The starting design is an antibody Fv modelled against the ribonuclease P protein component from Bacillota, with its loops spread across the target's strands, adjoining helices and C-terminal tail.

Target: MQFKNGIGLKKNQDFKNVYSKGKSHANRLLVIYVLKNKLATNRVGFSVSKKVGNSVVRNRVRRLMRESFRLNCCNICSGYDIIFISRVAAKDADYASIEKAMKSLFKKAAIEIGRSKSDAKPSKQAAH

Starting design: VH: QVQLVQSGAEVKKPGASVKVSCKASGYDIDDGTINWMRQAPGQGLEWMGWILVGEEPTTYADKFQGRVTFTLDTSISTAYMELSRLRSDDTAVYYCARILFGHDLFDYWGQGTLVTVSS VL: DVVMTQSPLSLPVTLGQPASISCRSSQSLLDDDGDNLVHWYLQKPGQSPQLLIYLASNRYSGVPDRFSGSGSGTDFTLKISRVEAEDVGVYYCMQTADATITFGQGTKLEIK

Here is the predicted structure of the unmutated complex.
């Protein structure tokens, strides 16, 4: 899957690496996993669990996430492997809701152009 | 309050399968992963893999690939680990533990389930 | 896989005295954000493991301040400033820097 500033994740091992080594952040609709890579570009994958619905619903949610990323990926730093996972609440979400959720996760993950790590919550610390 | 409650001890013969349950309460099971560990008698801890709760994909440690399956039933907030083609060296206490999204640690563990594999 | 090597494996300690446990990894556990992806657990006799220290040096909620963690890269240390009877058990370091999570062999702390 190709984007202006990135390509899709291709290999199962790359997905496993992002899930295992990457930092995660979540909101009501989406989860993001982010892992620094050694490339000049971003690579992105989208996951929608069967809990979201049937194949029609899952494909719609996947399209919304893919389109939101496509329209907003120019605003994020290069050099990351990224996976978005839809949560169950996303099954009825419209594009605007998905886009707002995704942009919020760019901020939480501190991957927006012009942001520093000190502006984001630590992704691997315990919460209380 | 957060709890992970596992099913009771099992005694199995070699070649059989076992399915251990892990019921979550006090949090939304969809808010993280469930990890599975085991501990043979008198031995250390060994990670078996994890499942994204309500999300895919599942990751299995290489040692268990092809013999273990993690599943979940979100309607009853329960994760399952099934280990097939059991051998005597699979005798262990099996634990589930959670990692919340945004964290990198097992903060809550189940009480453990002893699985004994003997002739 | 990342190998986590603990020493000592057996640690008899006099009550009230300090204890120190070393954990060494086969590769650096320091991530690009400056976090050391290593955590310490205590398994008391007959119990499940419980979290003590996360990200090398942060005490988990409810853990007494006599426990401290330090180190960076490949060398990490858990210290107990004054060992109490309730500290008996097996201590494990665990890394989450690799795709496969691995534990050290464990250090059995006993009161002598």
């Amino acid at each position: 899957m190709q984007f202006k500033n990135g390509i899709g994740l291709k290999k199962n091992q790359d997905f496993k690496n992002v899930y295992s080594k990457g930092k995660s952040h979540a909101n009501r609709l989406l989860v993001i996993y982010v892992l620094k890579n050694k490339l000049a570009t971003n690579r992105v994958g989208f996951s929608v669990s069967k809990k979201v619905g049937n194949s029609v619903v899952r494909n719609r949610v996947r399209r919304l996430m893919r389109e939101s990323f496509r329209l907003n990926c120019c605003n994020i730093c290069s050099g990351y492997d990224i996976i978005f996972i839809s949560r169950v609440a996303a099954k009825d979400a419209d594009y605007a809701s998905i886009e707002k959720a995704m942009k919020s996760l760019f901020k939480k993950a501190a991957i927006e152009i012009g942001r520093s790590k000190s502006d984001a919550k630590p992704s691997k610390q315990a919460a209380h | 309050q957060v709890q992970l409650v596992q099913s009771g001890a099992e005694v199995k013969k070699p070649g059989a399968s076992v399915k251990v349950s892990c019921k979550a309460s006090g949090y939304d099971i969809d808010d993280g992963t469930i990890n599975w560990m085991r501990q043979a008698p008198g031995q250390g801890l060994e990670w078996m893999g994890w499942i994204l709760v309500g999300e895919e994909p599942t990751t299995y440690a290489d040692k268990f690939q092809g013999r273990v399956t993690f599943t979940l039933d979100t309607s009853i907030s329960t994760a399952y680990m099934e280990l097939s083609r059991l051998r005597s060296d699979d005798t262990a206490v099996y634990y589930c533990a959670r990692i919340l999204f945004g964290h990198d640690l097992f903060d809550y563990w189940g009480q453990g389930t002893l699985v004994t594999v003997s002739s | 896989d990342v190998v986590m090597t603990q020493s000592p494996l057996s640690l008899p300690v006099t009550l009230g005295q300090p204890a120190s446990i070393s954990c060494r990894s086969s590769q650096s556990l320091l991530d690009d954000d400056g976090d050391n992806l290593v955590h310490w657990y205590l398994q008391k006799p007959g119990q499940s493991p419980q979290l003590l220290i996360y990200l090398a040096s942060n005490r988990y909620s409810g853990v007494p301040d006599r426990f401290s963690g330090s180190g960076s890269g490949t060398d990490f240390t858990l210290k107990i400033s004054r060992v109490e009877a309730e500290d008996v058990g097996v201590y494990y370091c665990m890394q989450t820097a690799d795709a496969t999570i691995t534990f050290g062999q464990g250090t059995k702390l006993e009161i002598k």

All structures and effects on binding are computed, and none has been tested experimentally. Binder residues carry the prefix H: or L: for the heavy or light chain, target residues carry none, and numbering is sequential along each chain.

In CDR-H2, H:Trp50, H:Leu52 and H:Pro57 gather around Tyr19. In CDR-H3, H:Phe101 rests on Ala26, Val31 and Tyr33, the H:Gly102 backbone hydrogen-bonds to Ser24, and the following residues meet the tail. Salt bridges join H:Asp30 to Lys51, H:Asp31 to Arg87, and L:Asp31 and L:Asp33 to Lys23. Each variant is compared with the best so far, called the working design.

The predicted effect of L:D35T on binding, judged against the start, is a reduction. L:Asp35, in CDR-L1, only grazes Lys23 and Lys117. Threonine removes a negative charge near these lysines, but the variant cannot be placed reliably, so the cause is uncertain. The aspartate stays.

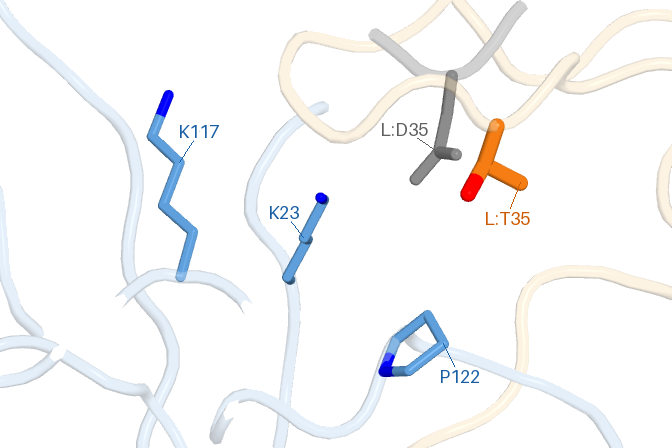
L:D35T beside Lys23, Lys117 and Pro122, with the old side chain gray, the new one orange and target residues blue. Each close-up shows one of several predicted models, with close polar atoms joined by dashes; the text follows the consensus of the predictions, so the two can differ.

Following H:L105Y, modelled binding is enhanced, and this becomes the working design. The CDR-H3 leucine lies against Ala126, whereas tyrosine finds no lasting partner. H:His103 also loses its packing with Ala126, as do H:Asp104 and L:Leu37 with Lys124. These lost tail contacts do not explain the gain.

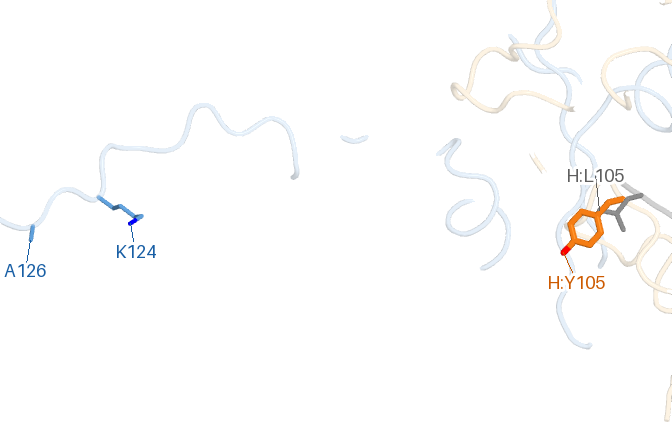
H:L105Y with Lys124 and Ala126.

With L:A99K in place, the binder is predicted to underperform the working design by a wide margin, and the swap is dropped. The CDR-L3 alanine sits against Lys21. A long, positive side chain may crowd or repel that lysine, although no dependable pose is available to confirm this.

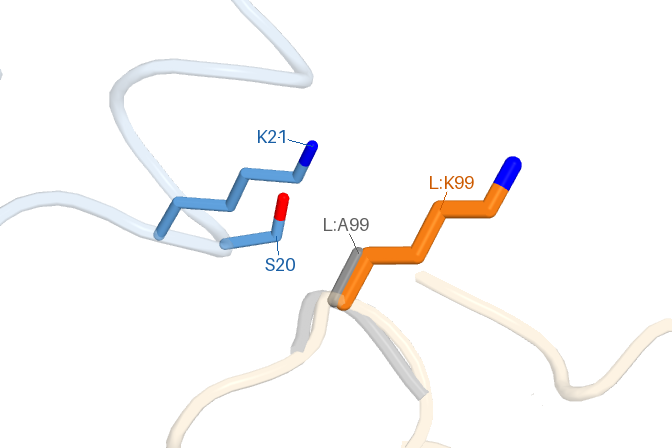
L:A99K laid onto the earlier design's pose, near Ser20 and Lys21.

For H:E55I+L:D98G, the computed interface binds far worse, and the pair is set aside. Beforehand, H:Glu55 in CDR-H2 just brushes Ser49, and L:Asp98 in CDR-L3 skims Ser20 and Lys21. The variant's placement is uncertain, and this design cannot assign the loss to either swap.

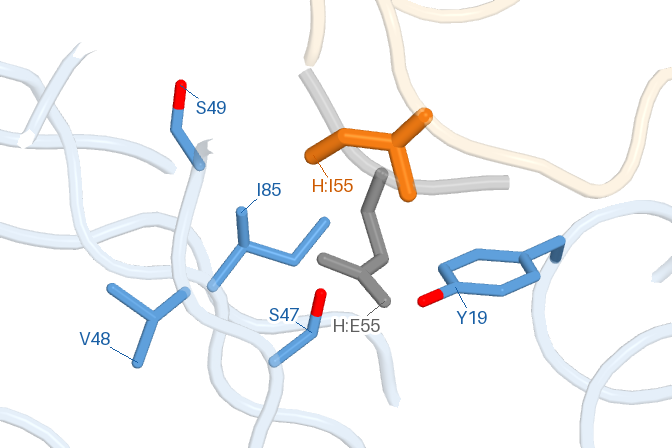
H:E55I laid onto the earlier design's pose, near Tyr19, Ser47, Ser49 and Ile85.

Against the working design, H:W50Y is predicted to make a much poorer binder. The CDR-H2 tryptophan packs against Tyr19, while tyrosine instead hydrogen-bonds to Ser20. The pose shifts, bringing H:Glu55 into a backbone hydrogen bond with Ser47 and a salt bridge with Arg62, and taking H:Phe101 off Ala26. The larger indole probably seats the binder in a way the new polar contacts cannot replace, and it is retained.

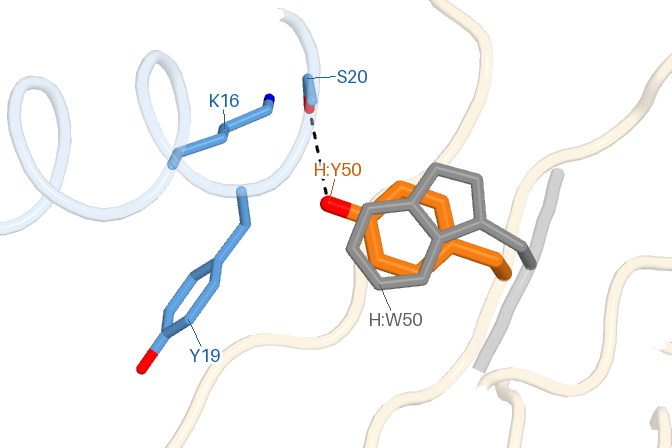
H:W50Y with Lys16, Tyr19 and Ser20.

The H:G54L variant is expected to bind much more tightly than the working design, and replaces it. Glycine at this CDR-H2 position scarcely reaches Ser49. Leucine packs against Ser49 and Ile85 and hydrogen-bonds to Ser49 through its backbone, while neighbouring H:Glu55 gains a hydrogen bond to the Ser49 backbone. The added side chain plausibly covers nonpolar surface and settles the loop against the target.

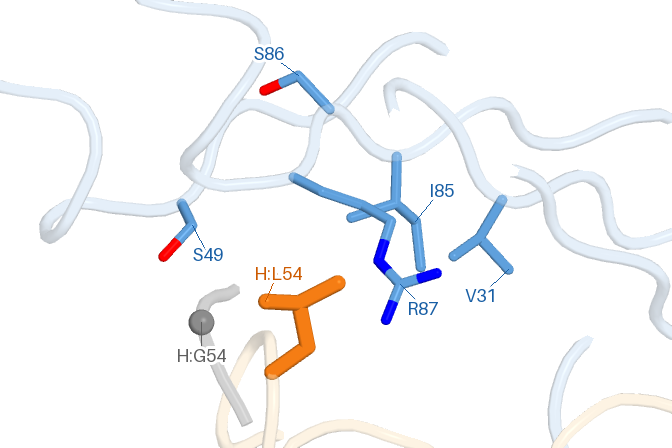
H:G54L with Val31, Ser49, Ile85 and Arg87.

The computed effect of H:D104K is an improvement, and the swap is carried forward. By this stage the CDR-H3 aspartate has no persistent target contact. Lysine hydrogen-bonds to the backbone of Ser20 and Gly22, at the end of a helix. Exposed carbonyls there would suit a long, positive donor better than a carboxylate, which may explain why lysine helps even on so basic a target.

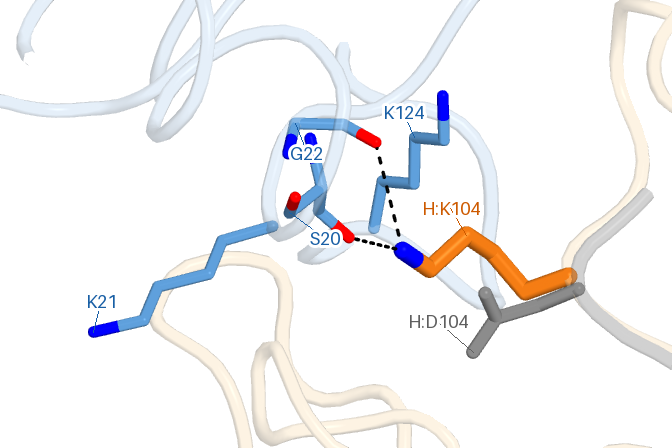
H:D104K with Ser20, Lys21, Gly22 and Lys124.

Following H:E55I+H:P57F, predicted binding is enhanced, and both CDR-H2 swaps join the working design. H:Glu55 hydrogen-bonds to Ser47 and the Ser49 backbone and touches Ile85; isoleucine gives up those bonds but packs against all three residues and Tyr19. Phenylalanine keeps the proline's contact with Tyr19 and extends along the helix to Asn12 and Lys16. H:Leu54 also reaches Arg87 and H:Thr59 reaches Lys16, while H:Phe101 leaves Ser24.

Broader nonpolar packing is the likely benefit, though neither swap is isolated. Because H:E55I is accommodated here, suspicion for the earlier paired loss falls on L:D98G, with the caveat that CDR-H2 has since changed.

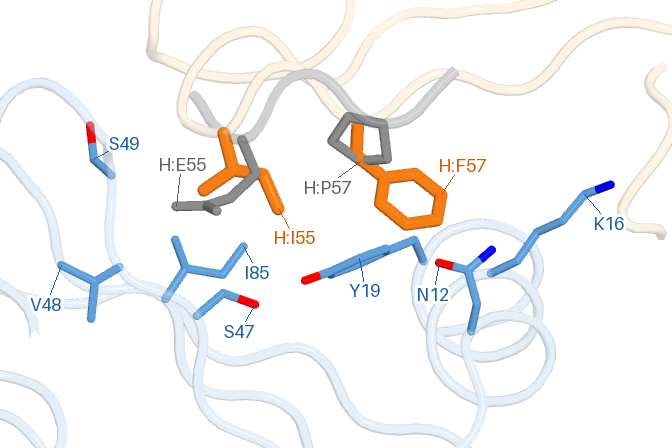
H:E55I+H:P57F with Asn12, Lys16, Tyr19, Ser47, Ser49 and Ile85.

With L:D31G in place, the binder roughly matches the working design in predicted binding, and the swap is not kept. Glycine forfeits a CDR-L1 salt bridge to Lys23. Its neighbours may compensate, since L:Asp32 gains a hydrogen bond to the Lys36 backbone and L:Asp33 settles against Lys23.

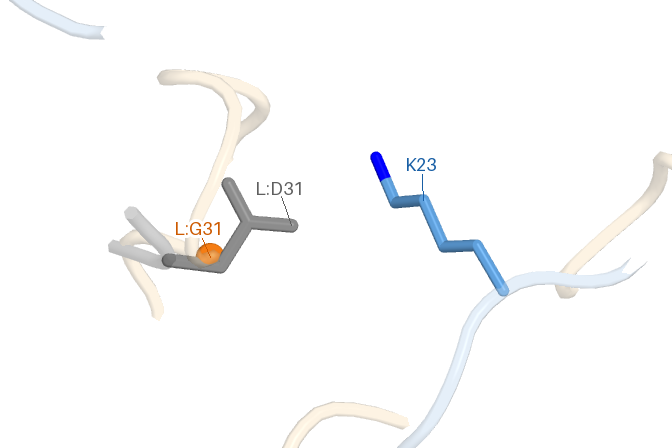
L:D31G beside Lys23.

For H:G102N+H:Y105F, the modelled interface binds about as well, leaving the working design unchanged. Asparagine preserves the glycine's backbone hydrogen bonds to Ser24 and adds a bond to His25, while neither ring at H:105 engages the target steadily. The extra bond in CDR-H3 may only repay the cost of taking an amide out of water.

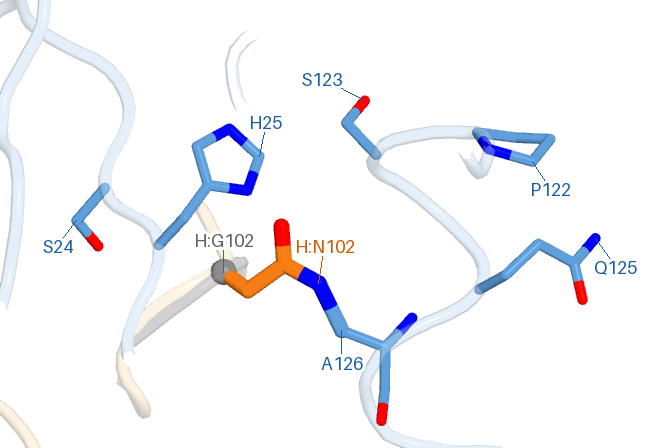
H:G102N with Ser24, His25 and nearby tail residues.

H:D30Y is predicted to leave binding essentially unchanged and is not adopted. In CDR-H1, the salt bridge to Lys51 gives way to tyrosine packing against the same lysine, and framework residue H:Thr74 loses its hydrogen bond to it. Contact with the ring seems to roughly offset the lost polar interactions.

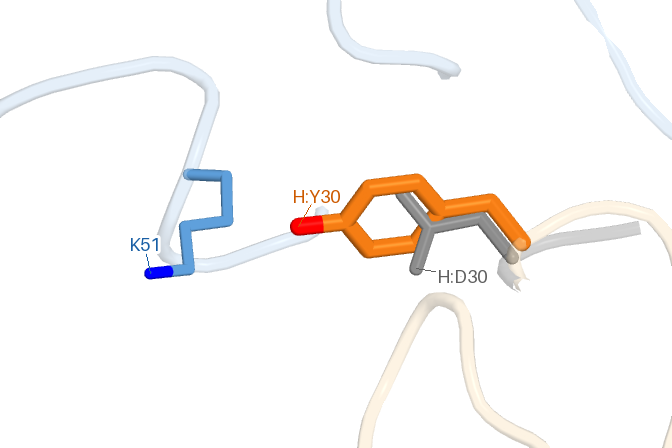
H:D30Y beside Lys51.

The H:L100I variant and the working design are expected to bind about equally, so leucine stays. Neither isomer holds a target contact from this CDR-H3 position. Adjacent H:Phe101 regains its contact with Ser24, without evident benefit.

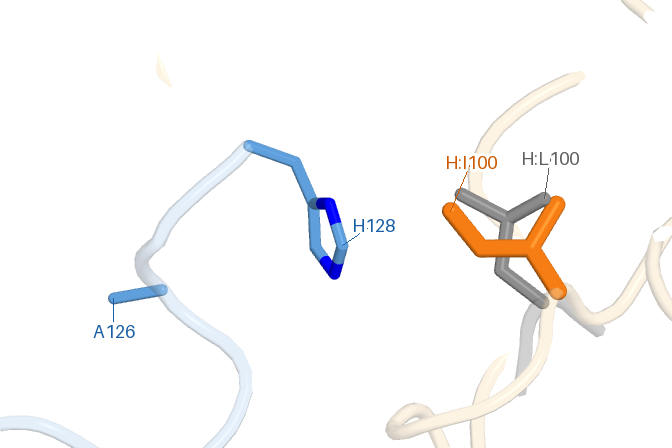
H:L100I with Ala126 and His128.

The predicted effect of L:D32S is neutral, and the aspartate remains. Both side chains lie against Lys36, and H:Phe101 again picks up Ser24. This CDR-L1 contact apparently does not depend on a negative charge.

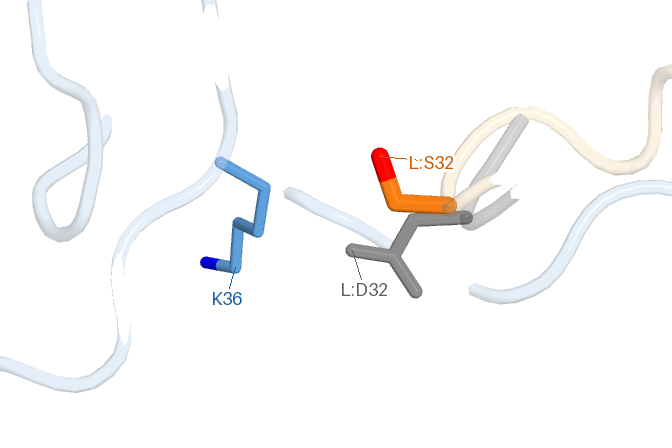
L:D32S beside Lys36.

Following H:F57Y+L:D35K, computed binding is largely unaltered, and neither swap is kept. Tyrosine stays against Lys16 and Tyr19 and hydrogen-bonds to the Lys16 backbone, but the Asn12 contact goes, as does that between H:Thr59 and Lys16. L:Asp35 by now forms a salt bridge with Lys23, whereas lysine there has no stable partner. The swaps may offset each other, but the result cautions against attributing the L:D35T loss to charge alone.

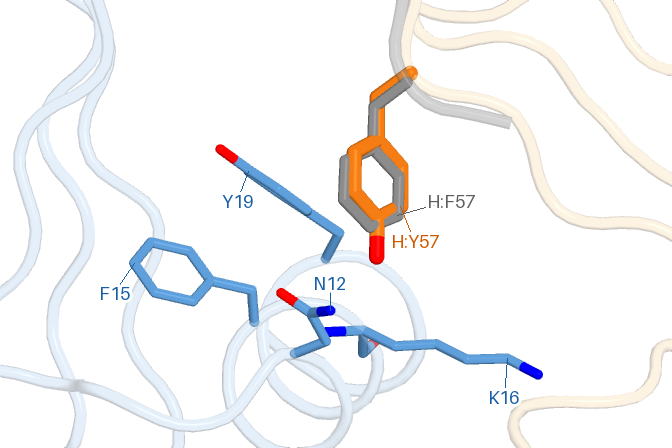
H:F57Y with Asn12, Phe15, Lys16 and Tyr19.

With H:L100P+H:F101K in place, the binder is predicted to underperform the working design, and the pair is dropped. Phenylalanine's packing on Ala26, Val31 and Tyr33 is replaced by a positive charge close to Arg87. H:Leu52 leaves Tyr33, H:Leu54 leaves Arg87, and H:Gly102 loses its backbone-to-backbone bond with Ser24. Lysine looks ill suited to this nonpolar patch, but proline, which like leucine makes no lasting contact, could also distort CDR-H3.

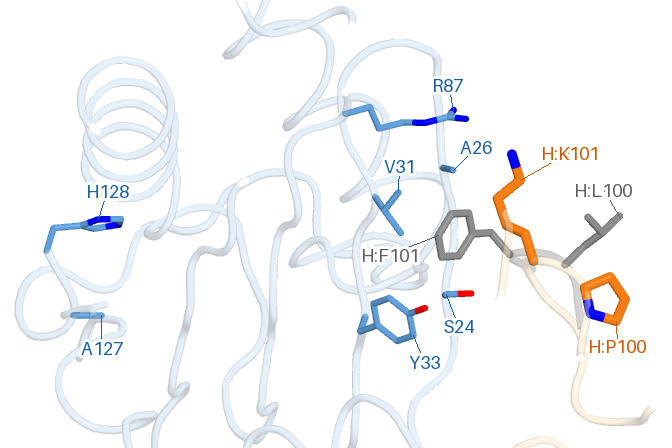
H:L100P+H:F101K with Ser24, Ala26, Val31, Tyr33 and Arg87.

For L:A99S, the modelled interface binds much as before, and alanine is retained. Its packing against Lys21 becomes a glancing contact between serine and both Ser20 and Lys21. Set beside L:A99K, this suggests that the position tolerates small, uncharged side chains.

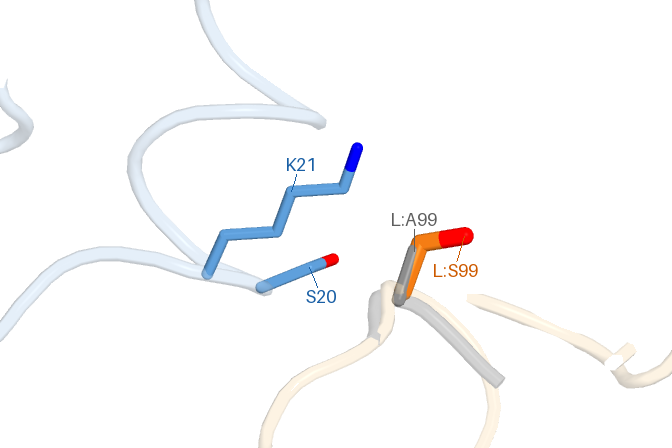
L:A99S with Ser20 and Lys21.

The best design of the series carries H:G54L+H:E55I+H:P57F+H:D104K+H:L105Y. Its interface is modelled with confidence, and it is predicted to bind far better than the start.

Final design: VH: QVQLVQSGAEVKKPGASVKVSCKASGYDIDDGTINWMRQAPGQGLEWMGWILVLIEFTTYADKFQGRVTFTLDTSISTAYMELSRLRSDDTAVYYCARILFGHKYFDYWGQGTLVTVSS VL: DVVMTQSPLSLPVTLGQPASISCRSSQSLLDDDGDNLVHWYLQKPGQSPQLLIYLASNRYSGVPDRFSGSGSGTDFTLKISRVEAEDVGVYYCMQTADATITFGQGTKLEIK

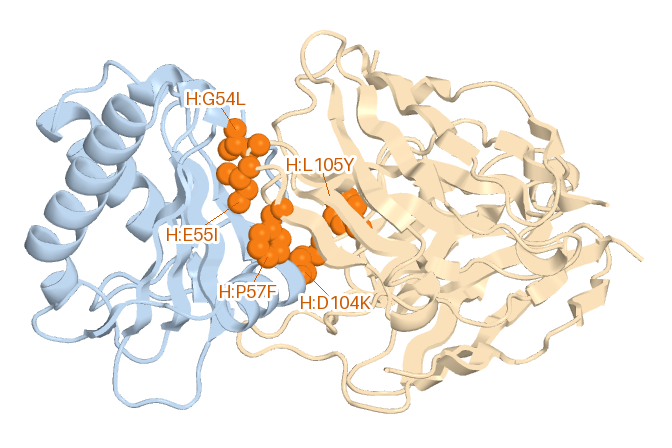
The final complex, with the target pale blue, the binder pale orange and side chains that differ from the start as orange spheres.

Against this target, the predictions favor a nonpolar CDR-H2 spanning Tyr19, Ser49 and Ile85. That means tryptophan at H:50, leucine at H:54 alongside H:Leu52, and isoleucine at H:55 paired with an aromatic ring at H:57. In CDR-H3 they favor phenylalanine at H:101 over Ala26, Val31 and Tyr33, a backbone at H:102 that can pair with Ser24, and lysine at H:104 to reach the backbone of Ser20 and Gly22. Tyrosine is preferred to leucine at H:105, for reasons the contacts leave open.

Around this core, aspartates in CDR-H1 and CDR-L1 meet Lys51, Arg87, Lys23 and Lys117, although those at H:30, L:31 and L:32 each tolerate the replacement tried. L:99 is best kept small beside Lys21. The predictions disfavor lysine there, tyrosine at H:50 and threonine at L:35, along with the pair H:L100P+H:F101K and, more tentatively, glycine at L:98.